# Antibody Fv recognition of a DUF2750 domain-containing protein

The target was a DUF2750 domain-containing protein from Alteromonadaceae: MTQTFSDLIAMDAEQRAEYTFTALLSQGQLWGLTQKAVWAMLSAEGDACTPLFPDQQTAQHWSDVHFPGAKARAISLDELQNTLFSQWQPDEVMLMLFPVVREEDAIVVKIDEMQQAIAEEQAR

The starting heavy (HC) and light (LC) variable domains, each numbered sequentially, were: VH: QVQLQQPGAELVKPGASVKLSCKASGYTFTDYFMNWVKQRPGQGLEWIGNVVFVEPVGNYNEKFKNKATLTVDTSSSTAYMQLSSLTSDDSAFYYCVRSTVALVQYWGQGTLVTVSA VL: EIVMTQAAPSVPVTPGESVSISCRSSKSRYSGNEFTVFNWFLQRPGQSPQLLIYRTSKRASGVPDRFSGSGSETAFTLRTSRVEAEDVGVYYCMQGNVFSYTFGSGTKLELK

Modelled complex:
Amino acid sequence: MTQTFSDLIAMDAEQRAEYTFTALLSQGQLWGLTQKAVWAMLSAEGDACTPLFPDQQTAQHWSDVHFPGAKARAISLDELQNTLFSQWQPDEVMLMLFPVVREEDAIVVKIDEMQQAIAEEQAR
Amino acid sequence: QVQLQQPGAELVKPGASVKLSCKASGYTFTDYFMNWVKQRPGQGLEWIGNVVFVEPVGNYNEKFKNKATLTVDTSSSTAYMQLSSLTSDDSAFYYCVRSTVALVQYWGQGTLVTVSA
Amino acid sequence: EIVMTQAAPSVPVTPGESVSISCRSSKSRYSGNEFTVFNWFLQRPGQSPQLLIYRTSKRASGVPDRFSGSGSETAFTLRTSRVEAEDVGVYYCMQGNVFSYTFGSGTKLELK
């Protein structure tokens, strides 16, 4: 079944997180936001938090409202696991899965939780 | 065990250029930003700029964008800063400083640049 | 452009005293969505700067627990509860993110 942009952003937070995780594994990539080659970092109660998206359109649409000047950038599964997690872990960066403009709710996970979820799916 | 090694001093003539080095060890070089900081003797600290590790693109303090050029050599884990068109105002200590998004922590010992006729 | 103001250029102290050092930023740390940091550094005579406090109130590894930091939207304080001789030096505040950092003018702690 083809899902439109409107269908994706209408999902609730749990559905969006699951969709994003599924997209990562089935498509081998997800999308983050960069500005001048630096990953977008938001402040959440004093913690650094970076948004991640299932595709370019959902990333850019959110960015145009909430982080103007950032650009959507594809992240392969390999780059995520072997480069970005190690770069983000010293600052305990949290992963915000597929935020949308219409609401503030999004699932936020730790890097360790995401790594464990990926490892479990790869170990079949 | 994180170490940033800088030469102790450089003596240079007005109008020349100098290229300062910062050799990193004890960590994965490409996981961190490398910053440069100027301190004139007896004076405060000024952030010059940095090189980010995802794409080696520099961010510069506007004051220094026409004075400093920041580069890295990932194969030797070495960061460089070239200072051009040197004047006496450029006589200072120059530190390299490793950072992440949240931590600006490990400092080199600094290189004293002296610009003298 | 951010301006970081440390109003006191110098503070004379006696060992064992409690002391506070102030820093004011011209820009709120809560402005916008971007993650920003506020840090304190100590530069002892003849040495490079050392990180003391990061993210407003967190002590860096190896920093004695007599140091603490606090802050509001634009006003920040470093406190040391019992000054020791090794605490002599210049204290710098800093605010920013990876695109731009700004240091304060410095506050020198001196023994009487």

All structures and binding outcomes described here were predicted by computation rather than measured.

## 1. HC V101L and LC R55E

The predicted effect of HC V101L with LC R55E was neutral, and the starting design was retained. In CDR-H3, leucine preserved valine's packing against target M41 and its backbone hydrogen bond to D91. In CDR-L2, glutamate gave up arginine's salt bridge to target D47 and hydrogen bond to the G46 backbone, and placed a negative charge near D91. Either this cost little or the leucine compensated.

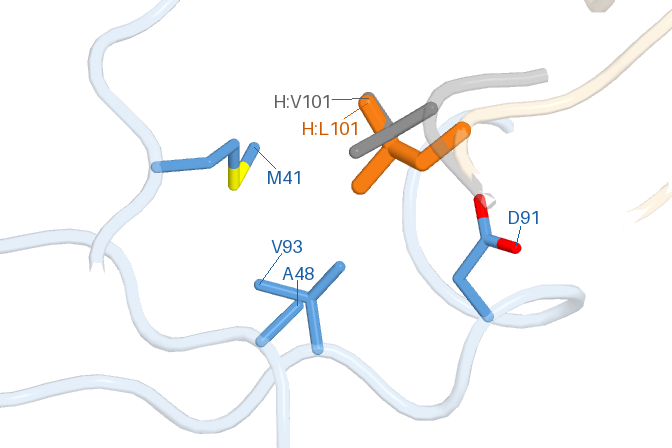
HC V101L near target M41, A48, D91 and V93, with the old side chain gray, the new one orange and the target residues blue. Each close-up shows one of several predicted models, with close polar atoms joined by dashes; only those that persist from model to model count as bonds in the text.

## 2. HC T30I and LC R55I

Combining HC T30I with LC R55I also had a neutral predicted effect. The backbone hydrogen bond from HC position 30 to target Q87 disappeared, as did the polar contacts of LC R55, while LC K58 formed a salt bridge with target E92. The arginine thus appeared replaceable, but neither isoleucine was kept.

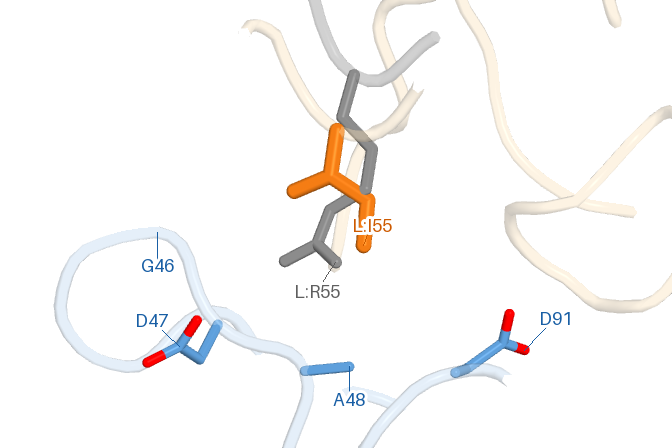
LC R55I near target G46, D47, A48 and D91.

## 3. HC T100S

HC T100S had a positive predicted effect and became the best design so far. Serine, like threonine, hydrogen-bonded to target D91. Elsewhere, HC V54 gained packing against target A37, and HC D31 switched its hydrogen bond from target S86 to Q87. Removing a methyl group may have let CDR-H3 settle more comfortably, although the local contacts did not explain the gain.

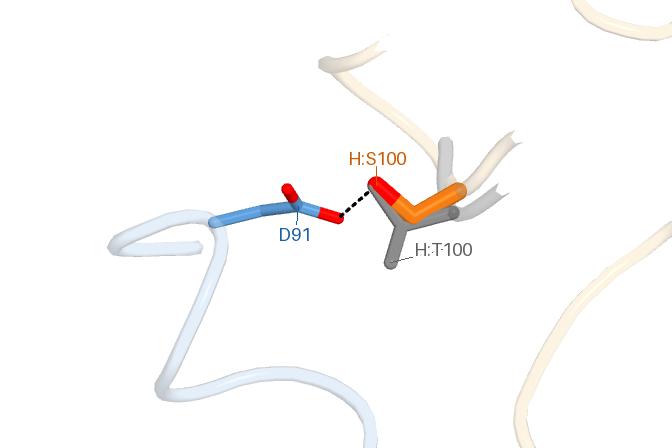
HC T100S beside target D91.

## 4. HC T30N

For HC T30N, the predicted effect was neutral, so threonine stayed. In this background both residues only grazed target Q87, suggesting that this CDR-H1 side chain contributed little.

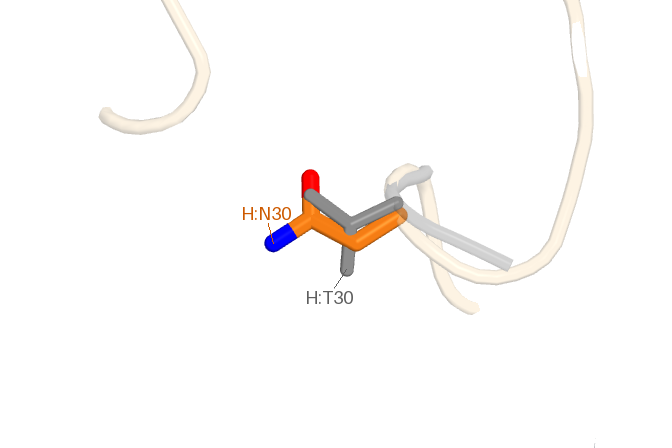
HC T30N, with no target residue close enough to be drawn.

## 5. HC T30I and LC N33K

HC T30I together with LC N33K gave a neutral prediction and was set aside. The isoleucine again lay at the margin of target Q87. In CDR-L1, lysine preserved the main-chain hydrogen bond with target S43 and replaced asparagine's bond to the H66 backbone with hydrogen bonding and packing against that histidine, apparently an even exchange.

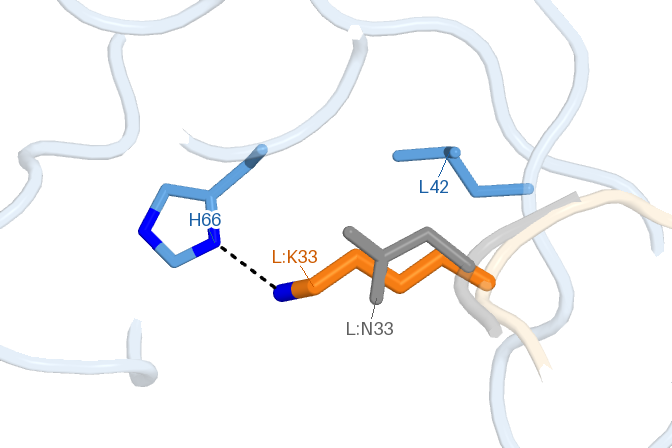
LC N33K near target L42 and H66.

## 6. HC E55D and LC F35N

The predicted effect of HC E55D with LC F35N was strongly negative, and both were discarded. The shorter aspartate in CDR-H2 largely withdrew from target A37. LC F35 had lain against target M41, L42, D47 and A48, whereas asparagine packed only against M41 and S43, though it kept the main-chain bond to M41.

Backbone hydrogen bonds from HC V101 and A102 to target D91, and from LC N33 to target S43, also disappeared. Losing the broad aromatic surface plausibly unsettled the interface, but the aspartate may have contributed.

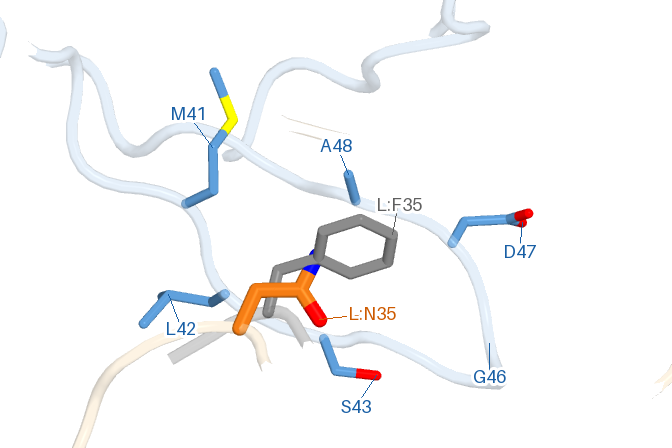
LC F35N near target M41, L42, S43, G46, D47 and A48.

## 7. LC F35Y

LC F35Y was neutral in its predicted effect, and phenylalanine was retained. Tyrosine reproduced the ring's packing and the main-chain bond to target M41, and also touched S43, while LC R55 lost its bond to the target G46 backbone. The site seemed to accept either ring, with no evident benefit from the hydroxyl.

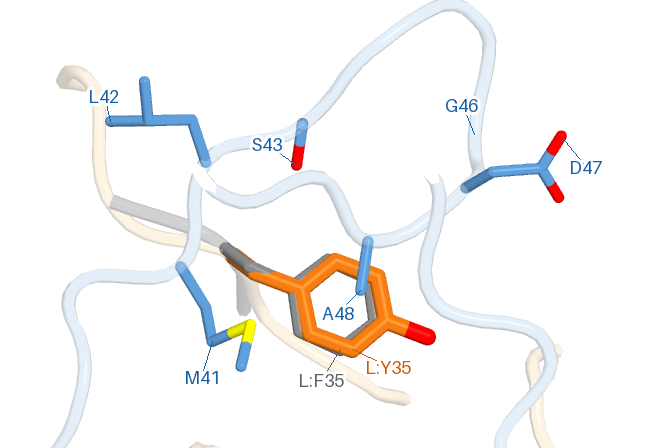
LC F35Y near target M41, L42, S43, G46, D47 and A48.

## 8. LC E34W and LC V98P

With LC E34W and LC V98P, the predicted effect was positive, and both entered the best design so far. Glutamate had packed only against target F67. Tryptophan also reached Q35, V38, W39 and A40, its large indole ring suiting this mostly nonpolar loop surface. Proline in CDR-L3 contacted target V38, as valine had. LC N33 gained packing against target F67 but lost its main-chain bond to S43. The wider coverage by tryptophan was the likeliest explanation, although it was not tested alone.

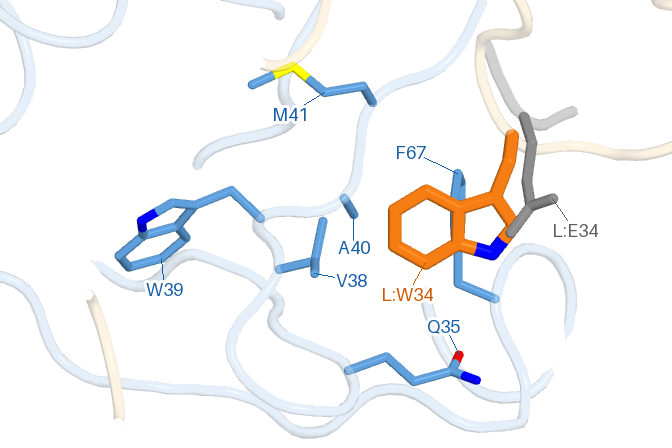
LC E34W near target Q35, V38, W39, A40, M41 and F67.

## 9. LC N33P and LC F99L

LC N33P with LC F99L had a positive predicted effect, and this variant became the best design so far. Proline gave up asparagine's hydrogen bond to the target H66 backbone and packed against both H66 and F67. Leucine kept phenylalanine's contacts with target Q35 and V38 but no longer met K36. HC D31 returned its hydrogen bond to target S86. Proline may have stiffened CDR-L1 while offering a nonpolar face to the target's rings, but its share could not be separated from the leucine's.

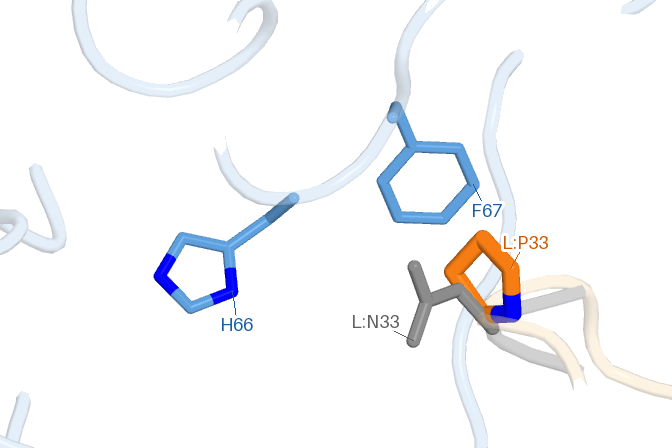
LC N33P near target H66 and F67.

## 10. LC F35R and LC R55S

Pairing LC F35R with LC R55S produced a strongly negative predicted effect, and neither was kept. The new arginine retained the main-chain bond to target M41 and most of the packing, and bonded to the G46 backbone. Serine made no lasting target contact, and D47 lost both its salt bridge and its packing partner. Because earlier variants had tolerated losing LC R55, exchanging the flat ring for a flexible, charged chain was the more likely cause.

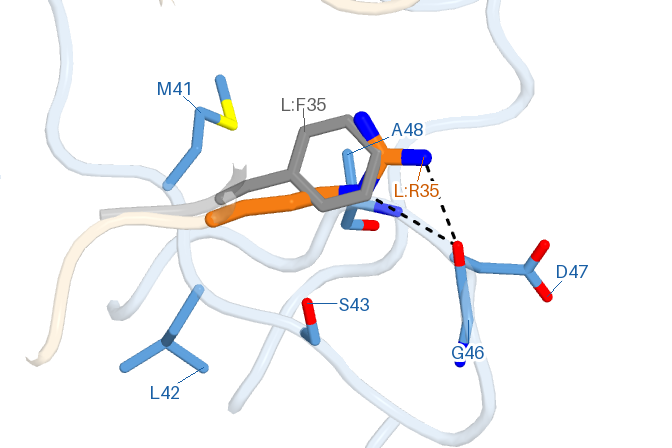
LC F35R near target M41, L42, S43, G46, D47 and A48.

## 11. LC W34L and LC L99G

For LC W34L with LC L99G, the predicted effect was strongly negative, and the pair was rejected. Leucine at position 34 reached only target F67, abandoning the Q35–A40 loop. Glycine lost target Q35 and scarcely met V38, and neighboring LC P98 also left V38. Both substitutions stripped nonpolar cover from the same loop, which new contacts from HC V52 and V54 apparently could not replace.

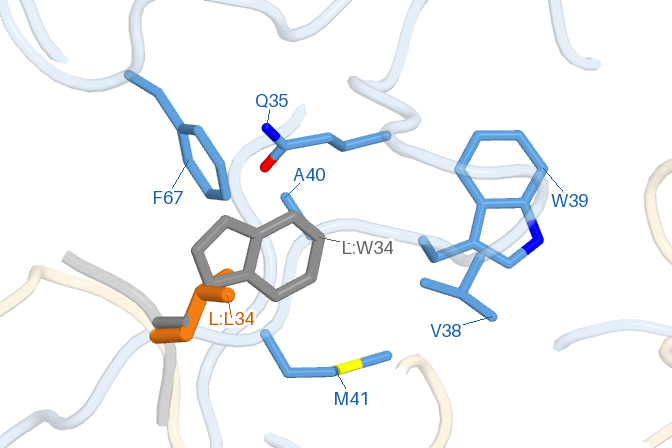
LC W34L near target Q35, V38, W39, A40, M41 and F67.

## 12. HC V101P and HC A102V

HC V101P with HC A102V had a neutral predicted effect and was not carried forward. Both positions lost their backbone hydrogen bonds to target D91, unavoidably for proline, which has no amide hydrogen to donate. Proline still packed against target M41, however, and valine extended alanine's contact with D91 to M41 and A48. Added nonpolar packing may have balanced the lost bonds.

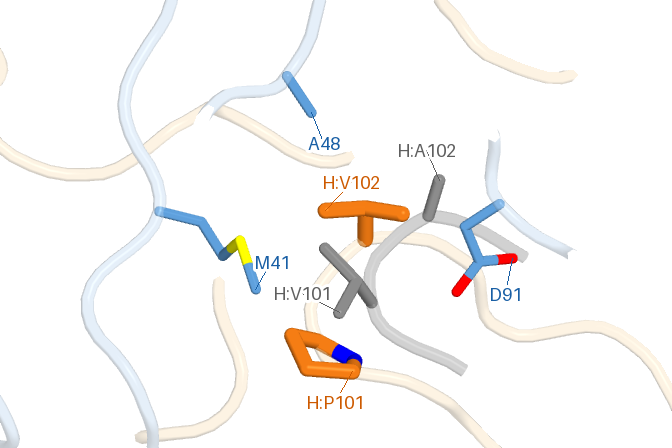
HC V101P and A102V near target M41, A48 and D91.

## 13. LC P98N

The prediction for LC P98N was neutral, leaving proline in place. Asparagine packed against target V38, as proline and valine had. This tolerance suggested that the gain in variant 8 owed more to LC W34 than to the proline.

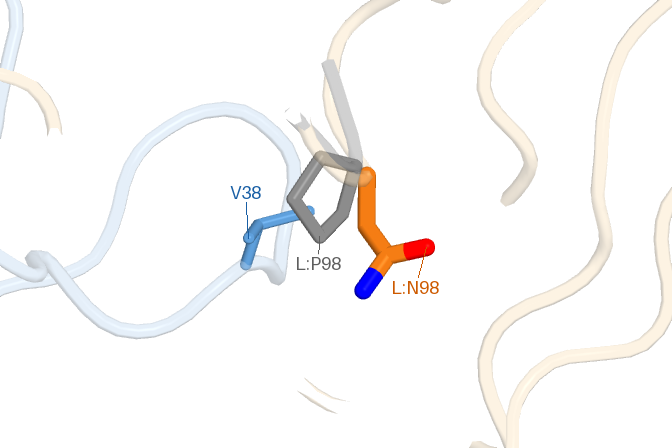
LC P98N beside target V38.

## 14. HC V101N and HC A102N

Introducing HC V101N and HC A102N had a strongly negative predicted effect, so both were dropped. The backbone bonds to target D91 and the packing against M41 survived, and HC N101 added a bond to the target W39 backbone. Farther away, HC D31 lost target S86 and LC P33 lost target H66. The local contacts did not account for the decline. One possibility was the cost of removing water from polar amides beside the methionine, where nonpolar replacements had been tolerated.

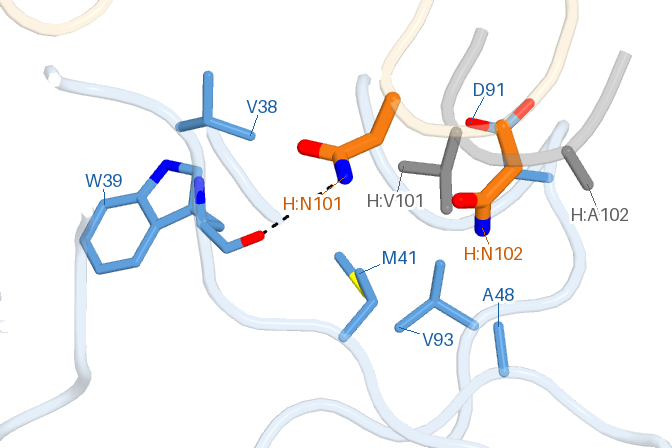
HC V101N and A102N near target V38, W39, M41, A48, D91 and V93.

## 15. HC V101K and LC W34Y

The predicted effect of HC V101K with LC W34Y was strongly negative, and the variant was discarded. Its binding arrangement could not be modeled reliably, so no new contacts could be assigned. Lysine would have brought a charge to where valine met target M41, and tyrosine offered a smaller ring than tryptophan to the Q35–A40 loop. Either might have been responsible.

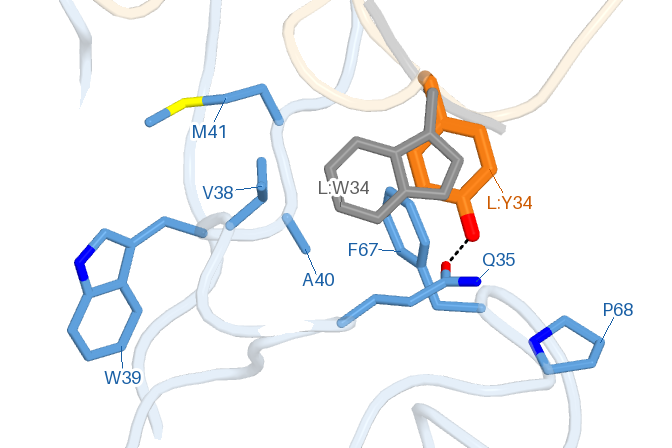
LC W34Y near target Q35, V38, W39, A40, M41, F67 and P68.

## 16. HC N59R and HC S100P

HC N59R combined with HC S100P gave a strongly negative predicted effect and was not adopted. In CDR-H2, arginine bonded to the target K36 backbone and packed against V38, residues that asparagine had only brushed. Proline touched target D91 but lacked serine's hydrogen bond, and adjacent HC V101 and A102 lost their packing against target M41 and D91, respectively. A distorted CDR-H3 was a plausible cause, though the arginine's role remained unresolved.

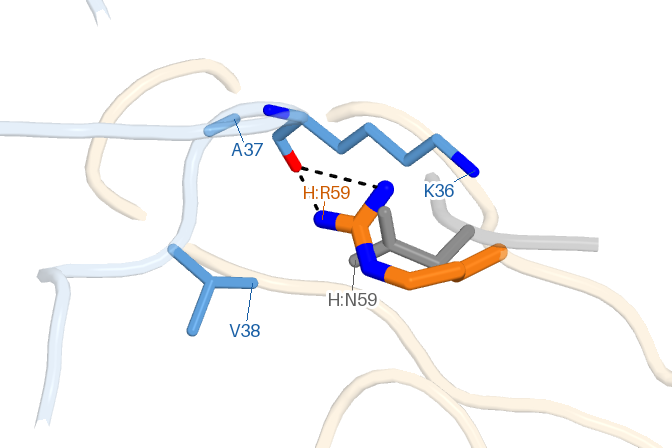
HC N59R near target K36, A37 and V38.

## The resulting design and the target's preferences

The best design overall was variant 9, carrying HC T100S and LC N33P, E34W, V98P and F99L. Its interface was modeled with confidence, and its predicted improvement over the starting design was large.

Its sequences were: VH: QVQLQQPGAELVKPGASVKLSCKASGYTFTDYFMNWVKQRPGQGLEWIGNVVFVEPVGNYNEKFKNKATLTVDTSSSTAYMQLSSLTSDDSAFYYCVRSSVALVQYWGQGTLVTVSA VL: EIVMTQAAPSVPVTPGESVSISCRSSKSRYSGPWFTVFNWFLQRPGQSPQLLIYRTSKRASGVPDRFSGSGSETAFTLRTSRVEAEDVGVYYCMQGNPLSYTFGSGTKLELK

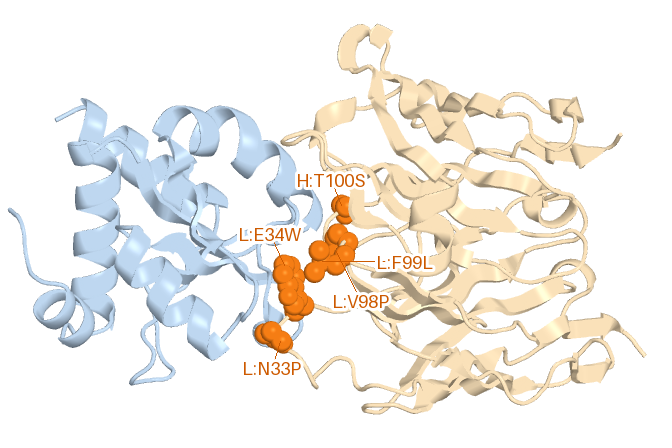
The final complex, with the target pale blue, the binder pale orange and side chains that differ from the start shown as orange spheres.

The predictions favored neighboring aromatic residues in CDR-L1: tryptophan at LC 34, spanning the target's Q35–A40 loop and F67, and phenylalanine or tyrosine at LC 35, lying along M41–S43, D47 and A48. Proline at LC 33, against target H66 and F67, and leucine at LC 99, against target Q35 and V38, were favored as a pair.

In CDR-H3, the predictions favored serine at HC 100 to hydrogen-bond with target D91, followed by nonpolar residues at HC 101 and 102 beside target M41 and D91. HC 30, LC 98 and, in early variants, LC 55 were more permissive.

The changes to avoid, each seen only in paired substitutions, were shrinking LC W34, removing the ring at LC 35 or the side chain at LC 99, placing proline at HC 100, and putting polar or charged residues at the tip of CDR-H3. Overall, the predictions favored well-fitted aromatic and nonpolar surfaces over additional hydrogen bonds.